Scientist: The surface this minibinder covers is a greasy helical stretch, flanked by charged side chains, on an SRPBCC family protein from Actinomycetota.

The target's sequence is: MRITHSVRIERPPEEVWKVVSDPTTHTAWRPDLVEFRQVSDGPLAVGSRIHEVIEFRGRKIEIDDVVTAFEPPYRLAIRGGWEAADFELDFLLEPAGENATIATFDWPLYPKSLLMKVAAPMLKGTMKRSTAAEAKGLKKYVEERVGLQSDTRSSA

The 69-residue binder starts as: NPPTTRAEVKARIAEVRGMVKATLKKVAKVVAASAKDPGSKKLWAAFDRLIDEGLGYMDEIAALVRMLQ

Predicted starting complex, target first:
């Protein structure tokens, strides 16, 4: 099954990219995220590995992600999975004039467990809601970042 | 009161496996109903609750199986 969700963010792609491409920001804008930590060495790039922990209905799901595309400031793709499903995520930023971005979350999910397979027709709707919440979180975080980029705000 | 004998653990596993099977049937019914009414908030709430139940039962089975190892 596949989810595609787009959101307009009133910031240029470069500003959105600074957030999306920095794993340390993700817990601030993804509602169900417990951990999103790069475990590979060096700057984030194709082949980088990320350890992800999400909370789903009081349960922690651990996911090991691999970056499959890294095209600043426009495209990040990852692949991951856990016992119940595998997934691919393609995250795209497209300019929408000088000061806005259309951010697209495009991700196929491949159910593996019997529960996920039986639930598959409605999983798309569940994931659509979750993806929309993450997109809304990203929009809010990026658009509300006035002053967040500086450690030198007025006298410290 | 959690089960403490091997016989009690095995009986609980069988009971919880029955609950998983019943939950899967209920999920299938909610999914079928959702095809006829895809925007229903009630069907969504039922689906979410049944997924939580199913995952919880599967965790309990895994824990009980480990007790027999």

How do they meet?

Colleague: Binder helix 1 lays Leu24, Val27, Val30, Val31 and Ser34 along the target from Leu114 to Met122. Helix 2 adds hydrophobic packing, and its Asp48 and Asp59 form salt bridges with target Arg57 and Arg59. All these structures and outcomes are computed predictions, untested by experiment. Each mutant is compared with the working design, the best one so far.

Scientist: What does V27M+V30W+W44K do?

Colleague: It is predicted to be harmful. Binder Val27 ordinarily touches target Val118 and Ala119, while Val30 and Trp44 both meet target Met122. The mutant has no reliable placement, and no single substitution can be blamed.

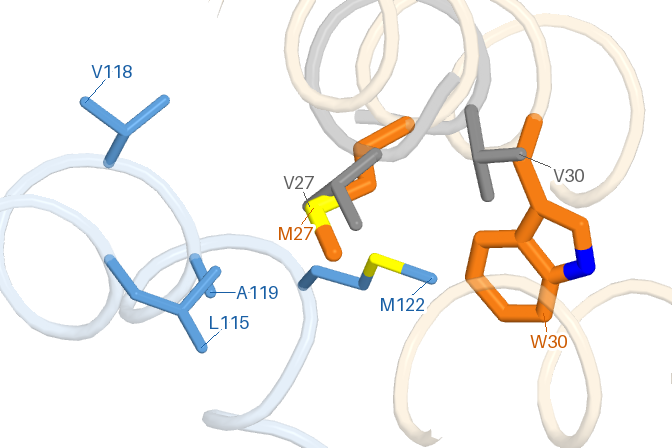
V27M and V30W near target Val118, Ala119 and Met122, with old side chains gray, new ones orange and target residues blue. The close-ups each come from a single predicted structure, whose polar contacts are dashed; the text counts only contacts that most of the models share.

Scientist: And V27K alone?

Colleague: That is predicted to be very harmful, leaving the binder's position uncertain. Valine's neighbors, target Val118 and Ala119, are nonpolar and probably accommodate a long, charged lysine poorly.

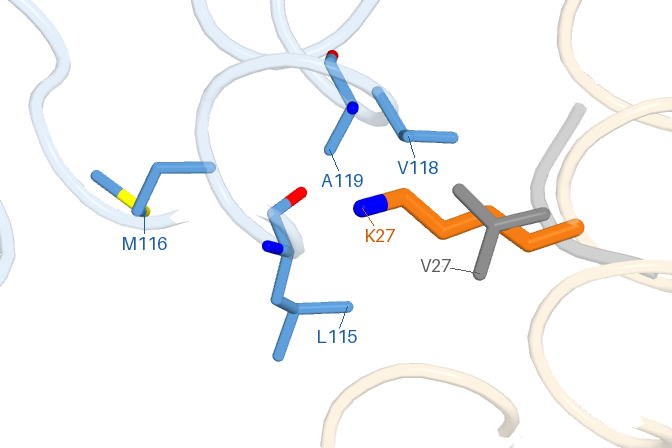
V27K, overlaid on the earlier pose, near target Val118 and Ala119.

Scientist: What about F47I+I51V+D52R, in helix 2?

Colleague: The combination is predicted to be severely harmful. Binder Phe47 rests on target Ala119, Met122 and Leu123, Ile51 on target Phe56 and Leu115, and Asp52 grazes target Arg57. Shrinking two hydrophobic side chains may loosen the packing, but no trustworthy arrangement emerges to show it.

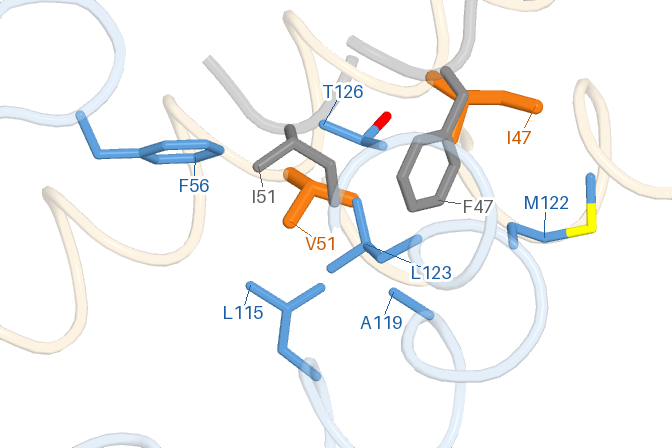
I51V and F47I with target Phe56, Leu115, Met122 and Leu123.

Scientist: How does L24R+V31M+D52N fare?

Colleague: It is predicted to be harmful, with no clear docking. In the working design, Leu24 covers target Leu114 and Leu115, and Val31 covers target Pro121 and Met122. A charge beside those leucines could be costly, though the other substitutions may contribute.

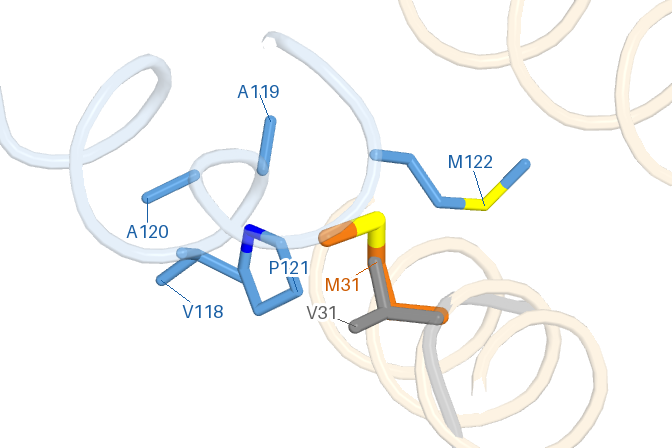
V31M, overlaid on the earlier pose, near target Pro121 and Met122.

Scientist: What happens with F47D?

Colleague: Aspartate there is predicted to be harmful. The complex is too uncertain to read, but a short acid seems a poor replacement for a ring lying against nonpolar target Ala119, Met122 and Leu123.

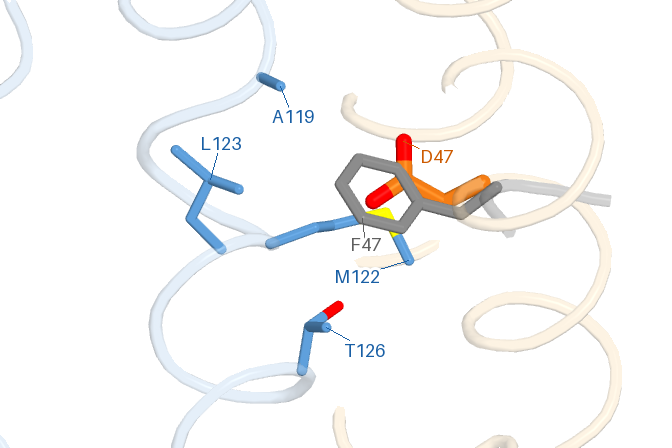
F47D, overlaid on the earlier pose, beside target Ala119, Met122 and Leu123.

Scientist: And F47P+D48W+D59E?

Colleague: This set is also predicted to be harmful, and yields no dependable pose. It removes the binder's Phe47 ring and the acid paired with target Arg57, and lengthens the acid paired with target Arg59. Proline may also disturb helix 2, but these effects can't be separated.

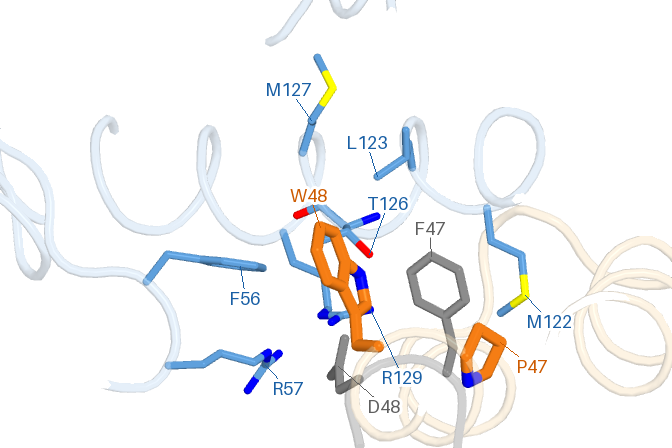
D48W and F47P, overlaid on the earlier pose, near target Arg57, Met122 and Leu123.

Scientist: What does V27Y give?

Colleague: A mutant predicted to be very harmful, whose placement is unresolved. Tyrosine, like lysine and methionine, is larger than valine, so I suspect there is little room against target Val118 and Ala119.

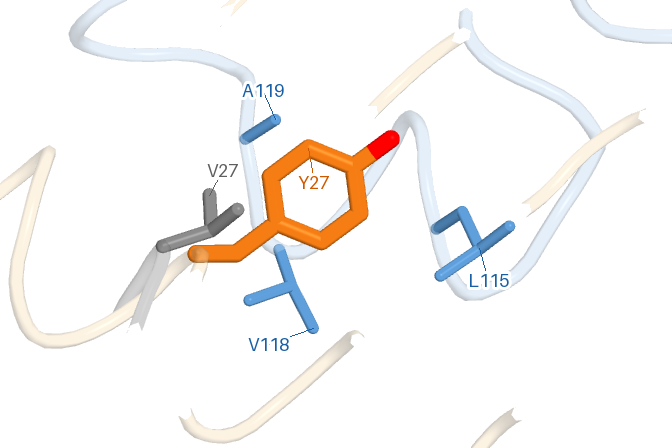
V27Y with target Leu115, Val118 and Ala119.

Scientist: How about D52I?

Colleague: It is predicted to be harmless, with no real gain. The binder's aspartate only brushes target Arg57, whereas isoleucine lies against target Phe56 and Arg59. Added contact need not improve a design, and the starting sequence remains the working design.

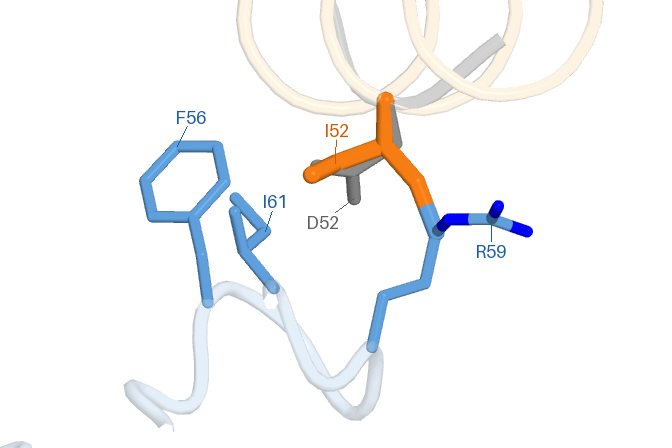
D52I near target Phe56 and Arg59, with the old binder overlaid on the new pose.

Scientist: What comes of L24T+M58L+V65K?

Colleague: Together they are predicted to be helpful, and all three enter the working design. Binder Thr24 keeps target Leu114 and Leu115 and adds Val118. Position 58 moves from target Leu115 to Ala84, and Lys65 forms a salt bridge with target Glu83, where valine had no stable partner. Elsewhere, target Leu115 gains binder Val27 but loses Ile51 and Leu55. Reaching the target's Glu83 and Ala84 loop may be the advantage, though no substitution is tested alone.

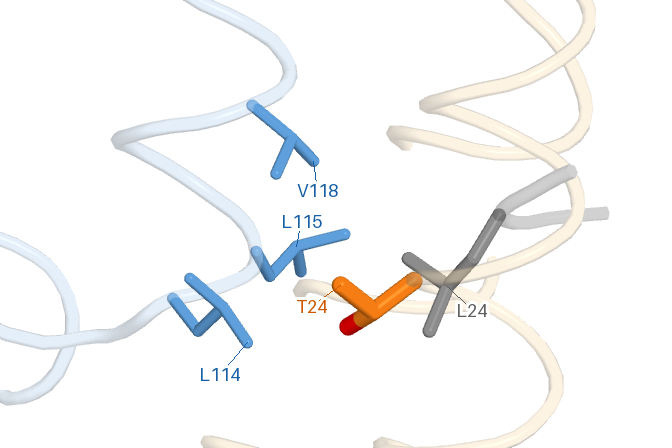
L24T with target Leu114, Leu115 and Val118.

Scientist: From there, what does T24Y+L43Y+G56E do?

Colleague: It is predicted to be strongly harmful. Binder Tyr24 touches the same target residues as threonine, Tyr43 loses a faint contact with target Met122, and position 56 still only skims target Arg59. Binder Asp52 switches its salt bridge from target Arg59 to Arg57. These contacts don't explain so large a drop.

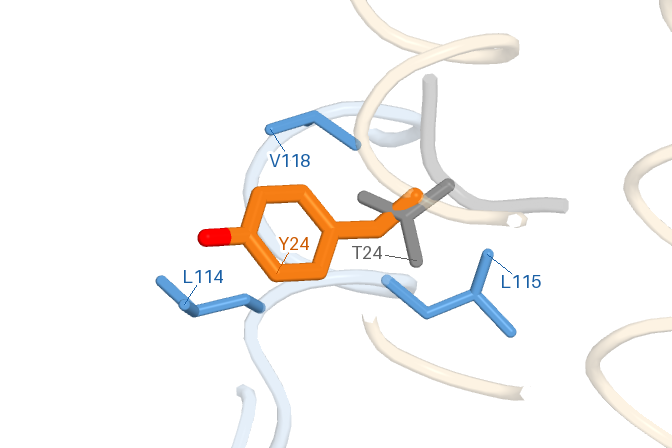
T24Y beside target Leu114, Leu115 and Val118.

Scientist: And S34P?

Colleague: Proline here is predicted to be harmful. Binder Ser34 leans on target Met122, and that contact disappears. Proline lacks the backbone hydrogen needed for helical hydrogen bonding, so it may distort this part of helix 1.

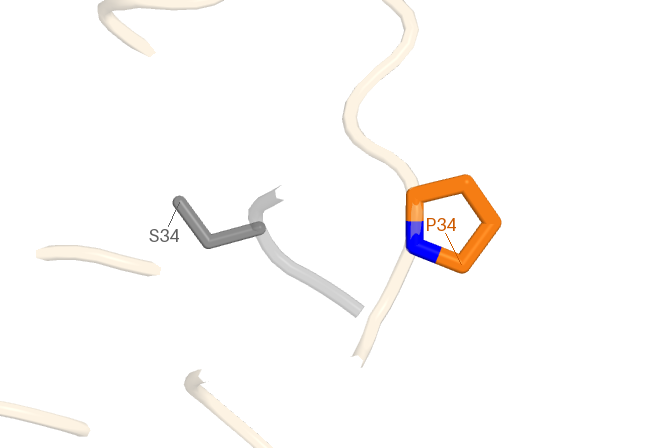
S34P, with the old binder overlaid on the new pose.

Scientist: What about S34D+F47I+I61L?

Colleague: That mutant is predicted to be harmful. Binder Asp34 still meets target Met122, and Leu61 gives up a marginal touch on target Glu83. Ile47 retains target Met122 but loses Ala119 and Leu123, although binder Ile51 picks up the latter. Reduced coverage at 47 is a plausible cause, but it isn't isolated.

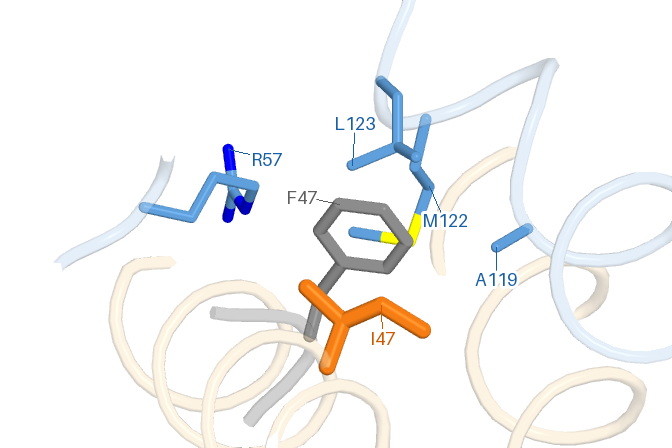
F47I with target Ala119, Met122 and Leu123.

Scientist: How does N1P+S34N+D52R compare?

Colleague: It is predicted to be harmless, about level with the working design, and isn't kept. Binder position 1 has no lasting target contact either way, and Asn34 preserves the contact with target Met122. Arg52 loses the salt bridge and backbone hydrogen bond that Asp52 makes with target Arg59, suggesting those are dispensable here.

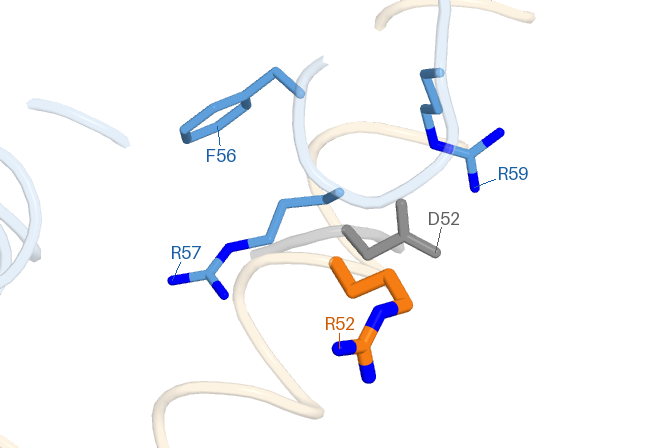
D52R near target Phe56, Arg57 and Arg59.

Scientist: And W44Y?

Colleague: The swap is predicted to be harmless but no improvement, so Trp44 stays. Either ring sits against target Met122, and the smaller aromatic apparently suffices.

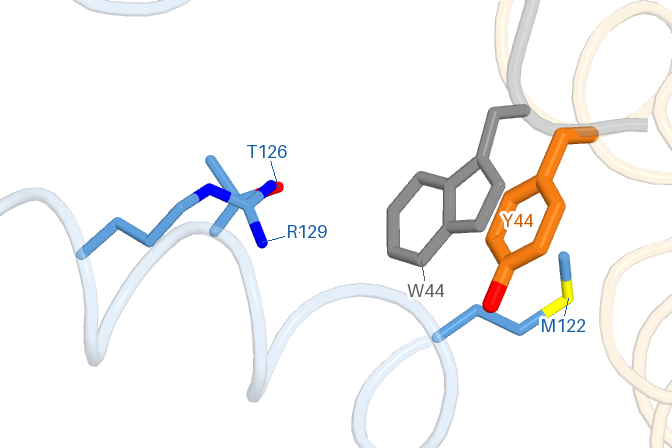
W44Y with target Met122, Thr126 and Arg129.

Scientist: What does D59V do?

Colleague: It is predicted to be very helpful, and joins the working design. Binder Asp59 forms a salt bridge with target Arg59; valine instead packs against that arginine and target Trp82. Binder Leu55 also gains target Trp82 and Arg57, while Asp52 shifts its salt bridge to target Arg57. Arginine has a hydrocarbon stem beneath its charged tip, and together with the tryptophan it probably offers a surface better suited to a nonpolar partner.

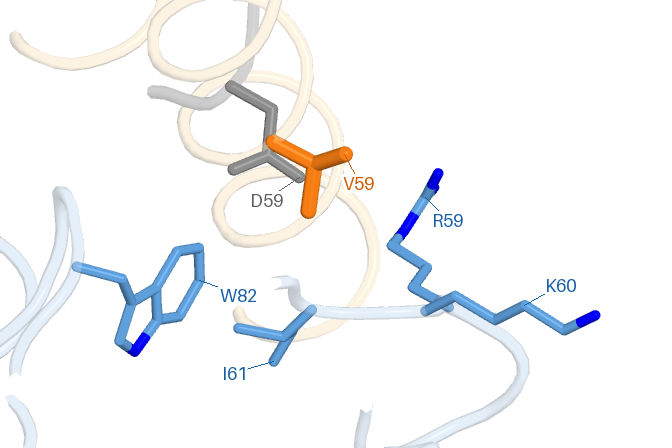
D59V beside target Arg59 and Trp82.

Scientist: What happens with F47Y?

Colleague: The added hydroxyl is predicted to be very harmful. Binder Tyr47 keeps target Ala119 and Met122 and even hydrogen bonds to the Ala119 backbone, but loses Leu123. Binder Val31 also loses target Pro121. Fitting in a polar group may cost more in packing than the hydrogen bond returns.

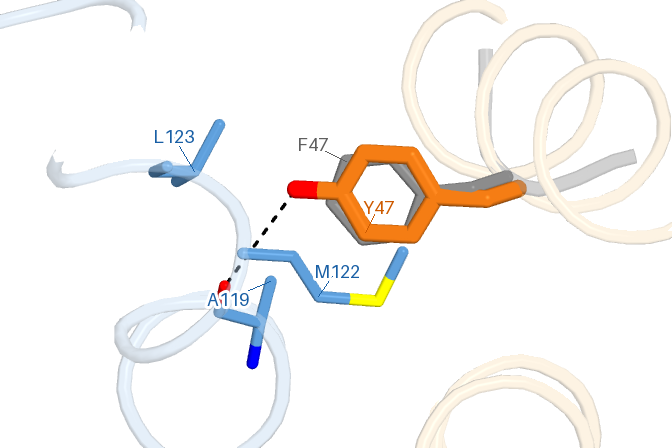
F47Y with target Ala119, Met122 and Leu123.

Scientist: And L58Q?

Colleague: Glutamine is predicted to be severely harmful. In the working design, Leu58 nestles among target Trp82, Glu83, Ala84, Ser113 and Leu115. Gln58 merely grazes the last two, and binder Leu55 loses target Arg57 and Trp82. A polar amide apparently cannot fill this niche as leucine does.

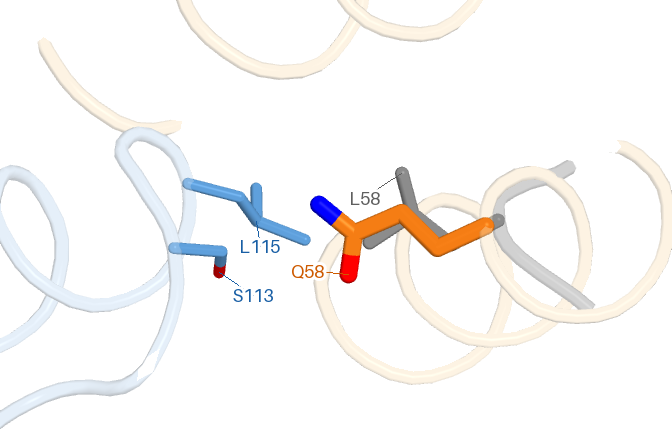
L58Q near target Ser113 and Leu115, with the old binder overlaid on the new pose.

Scientist: How about F47K?

Colleague: It is predicted to be harmful. Of the ring's target partners, lysine keeps only Met122. Binder Ile51 gains target Ala119, Met122 and Leu123, but helix 1 sheds contacts with target Val118, Ala119 and Pro121. This again suggests that the site prefers a nonpolar ring.

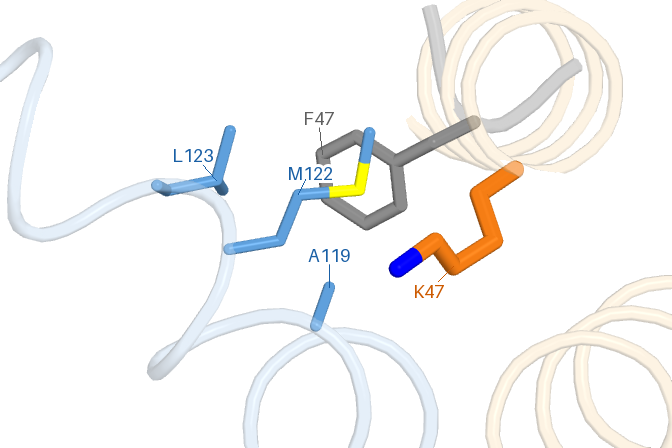
F47K beside target Ala119, Met122 and Leu123.

Scientist: Which design ranks best overall?

Colleague: The one carrying L24T+M58L+D59V+V65K. It is predicted to be far better than the start, with a confidently modelled interface.

Its sequence is: NPPTTRAEVKARIAEVRGMVKATTKKVAKVVAASAKDPGSKKLWAAFDRLIDEGLGYLVEIAALKRMLQ

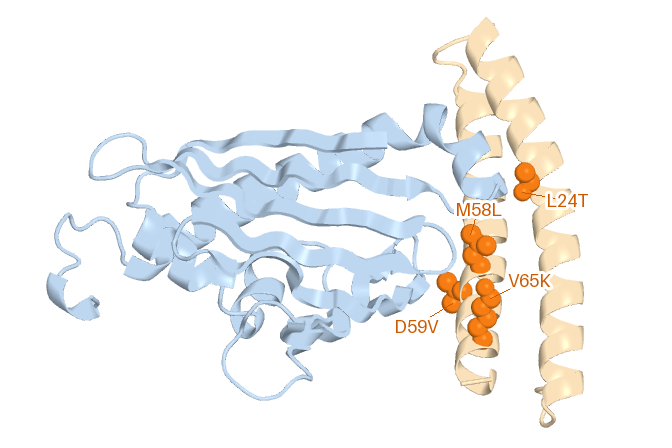
The whole final complex, with the target pale blue, the binder pale orange and L24T+M58L+D59V+V65K as orange spheres.

Scientist: So what does this target want from a binder?

Colleague: The predictions favor closely fitted nonpolar packing in two areas. On the target's helical stretch, they favor a compact valine at binder position 27 against Val118 and Ala119, and phenylalanine at 47 across Ala119, Met122 and Leu123. Around target Trp82, they favor binder Leu58 and Val59, with Leu55 packing alongside. Binder Thr24 and the Lys65 salt bridge to target Glu83 belong to the favored design too, though their benefit appears only jointly with Leu58.

There is some freedom at binder position 52, and 44 accepts tyrosine as well as tryptophan. The predictions argue against bulk or charge at 27, charge or a hydroxyl at 47, proline at 34 and glutamine at 58. At 59, they prefer a small hydrophobic side chain to aspartate, even with a target arginine available for a salt bridge.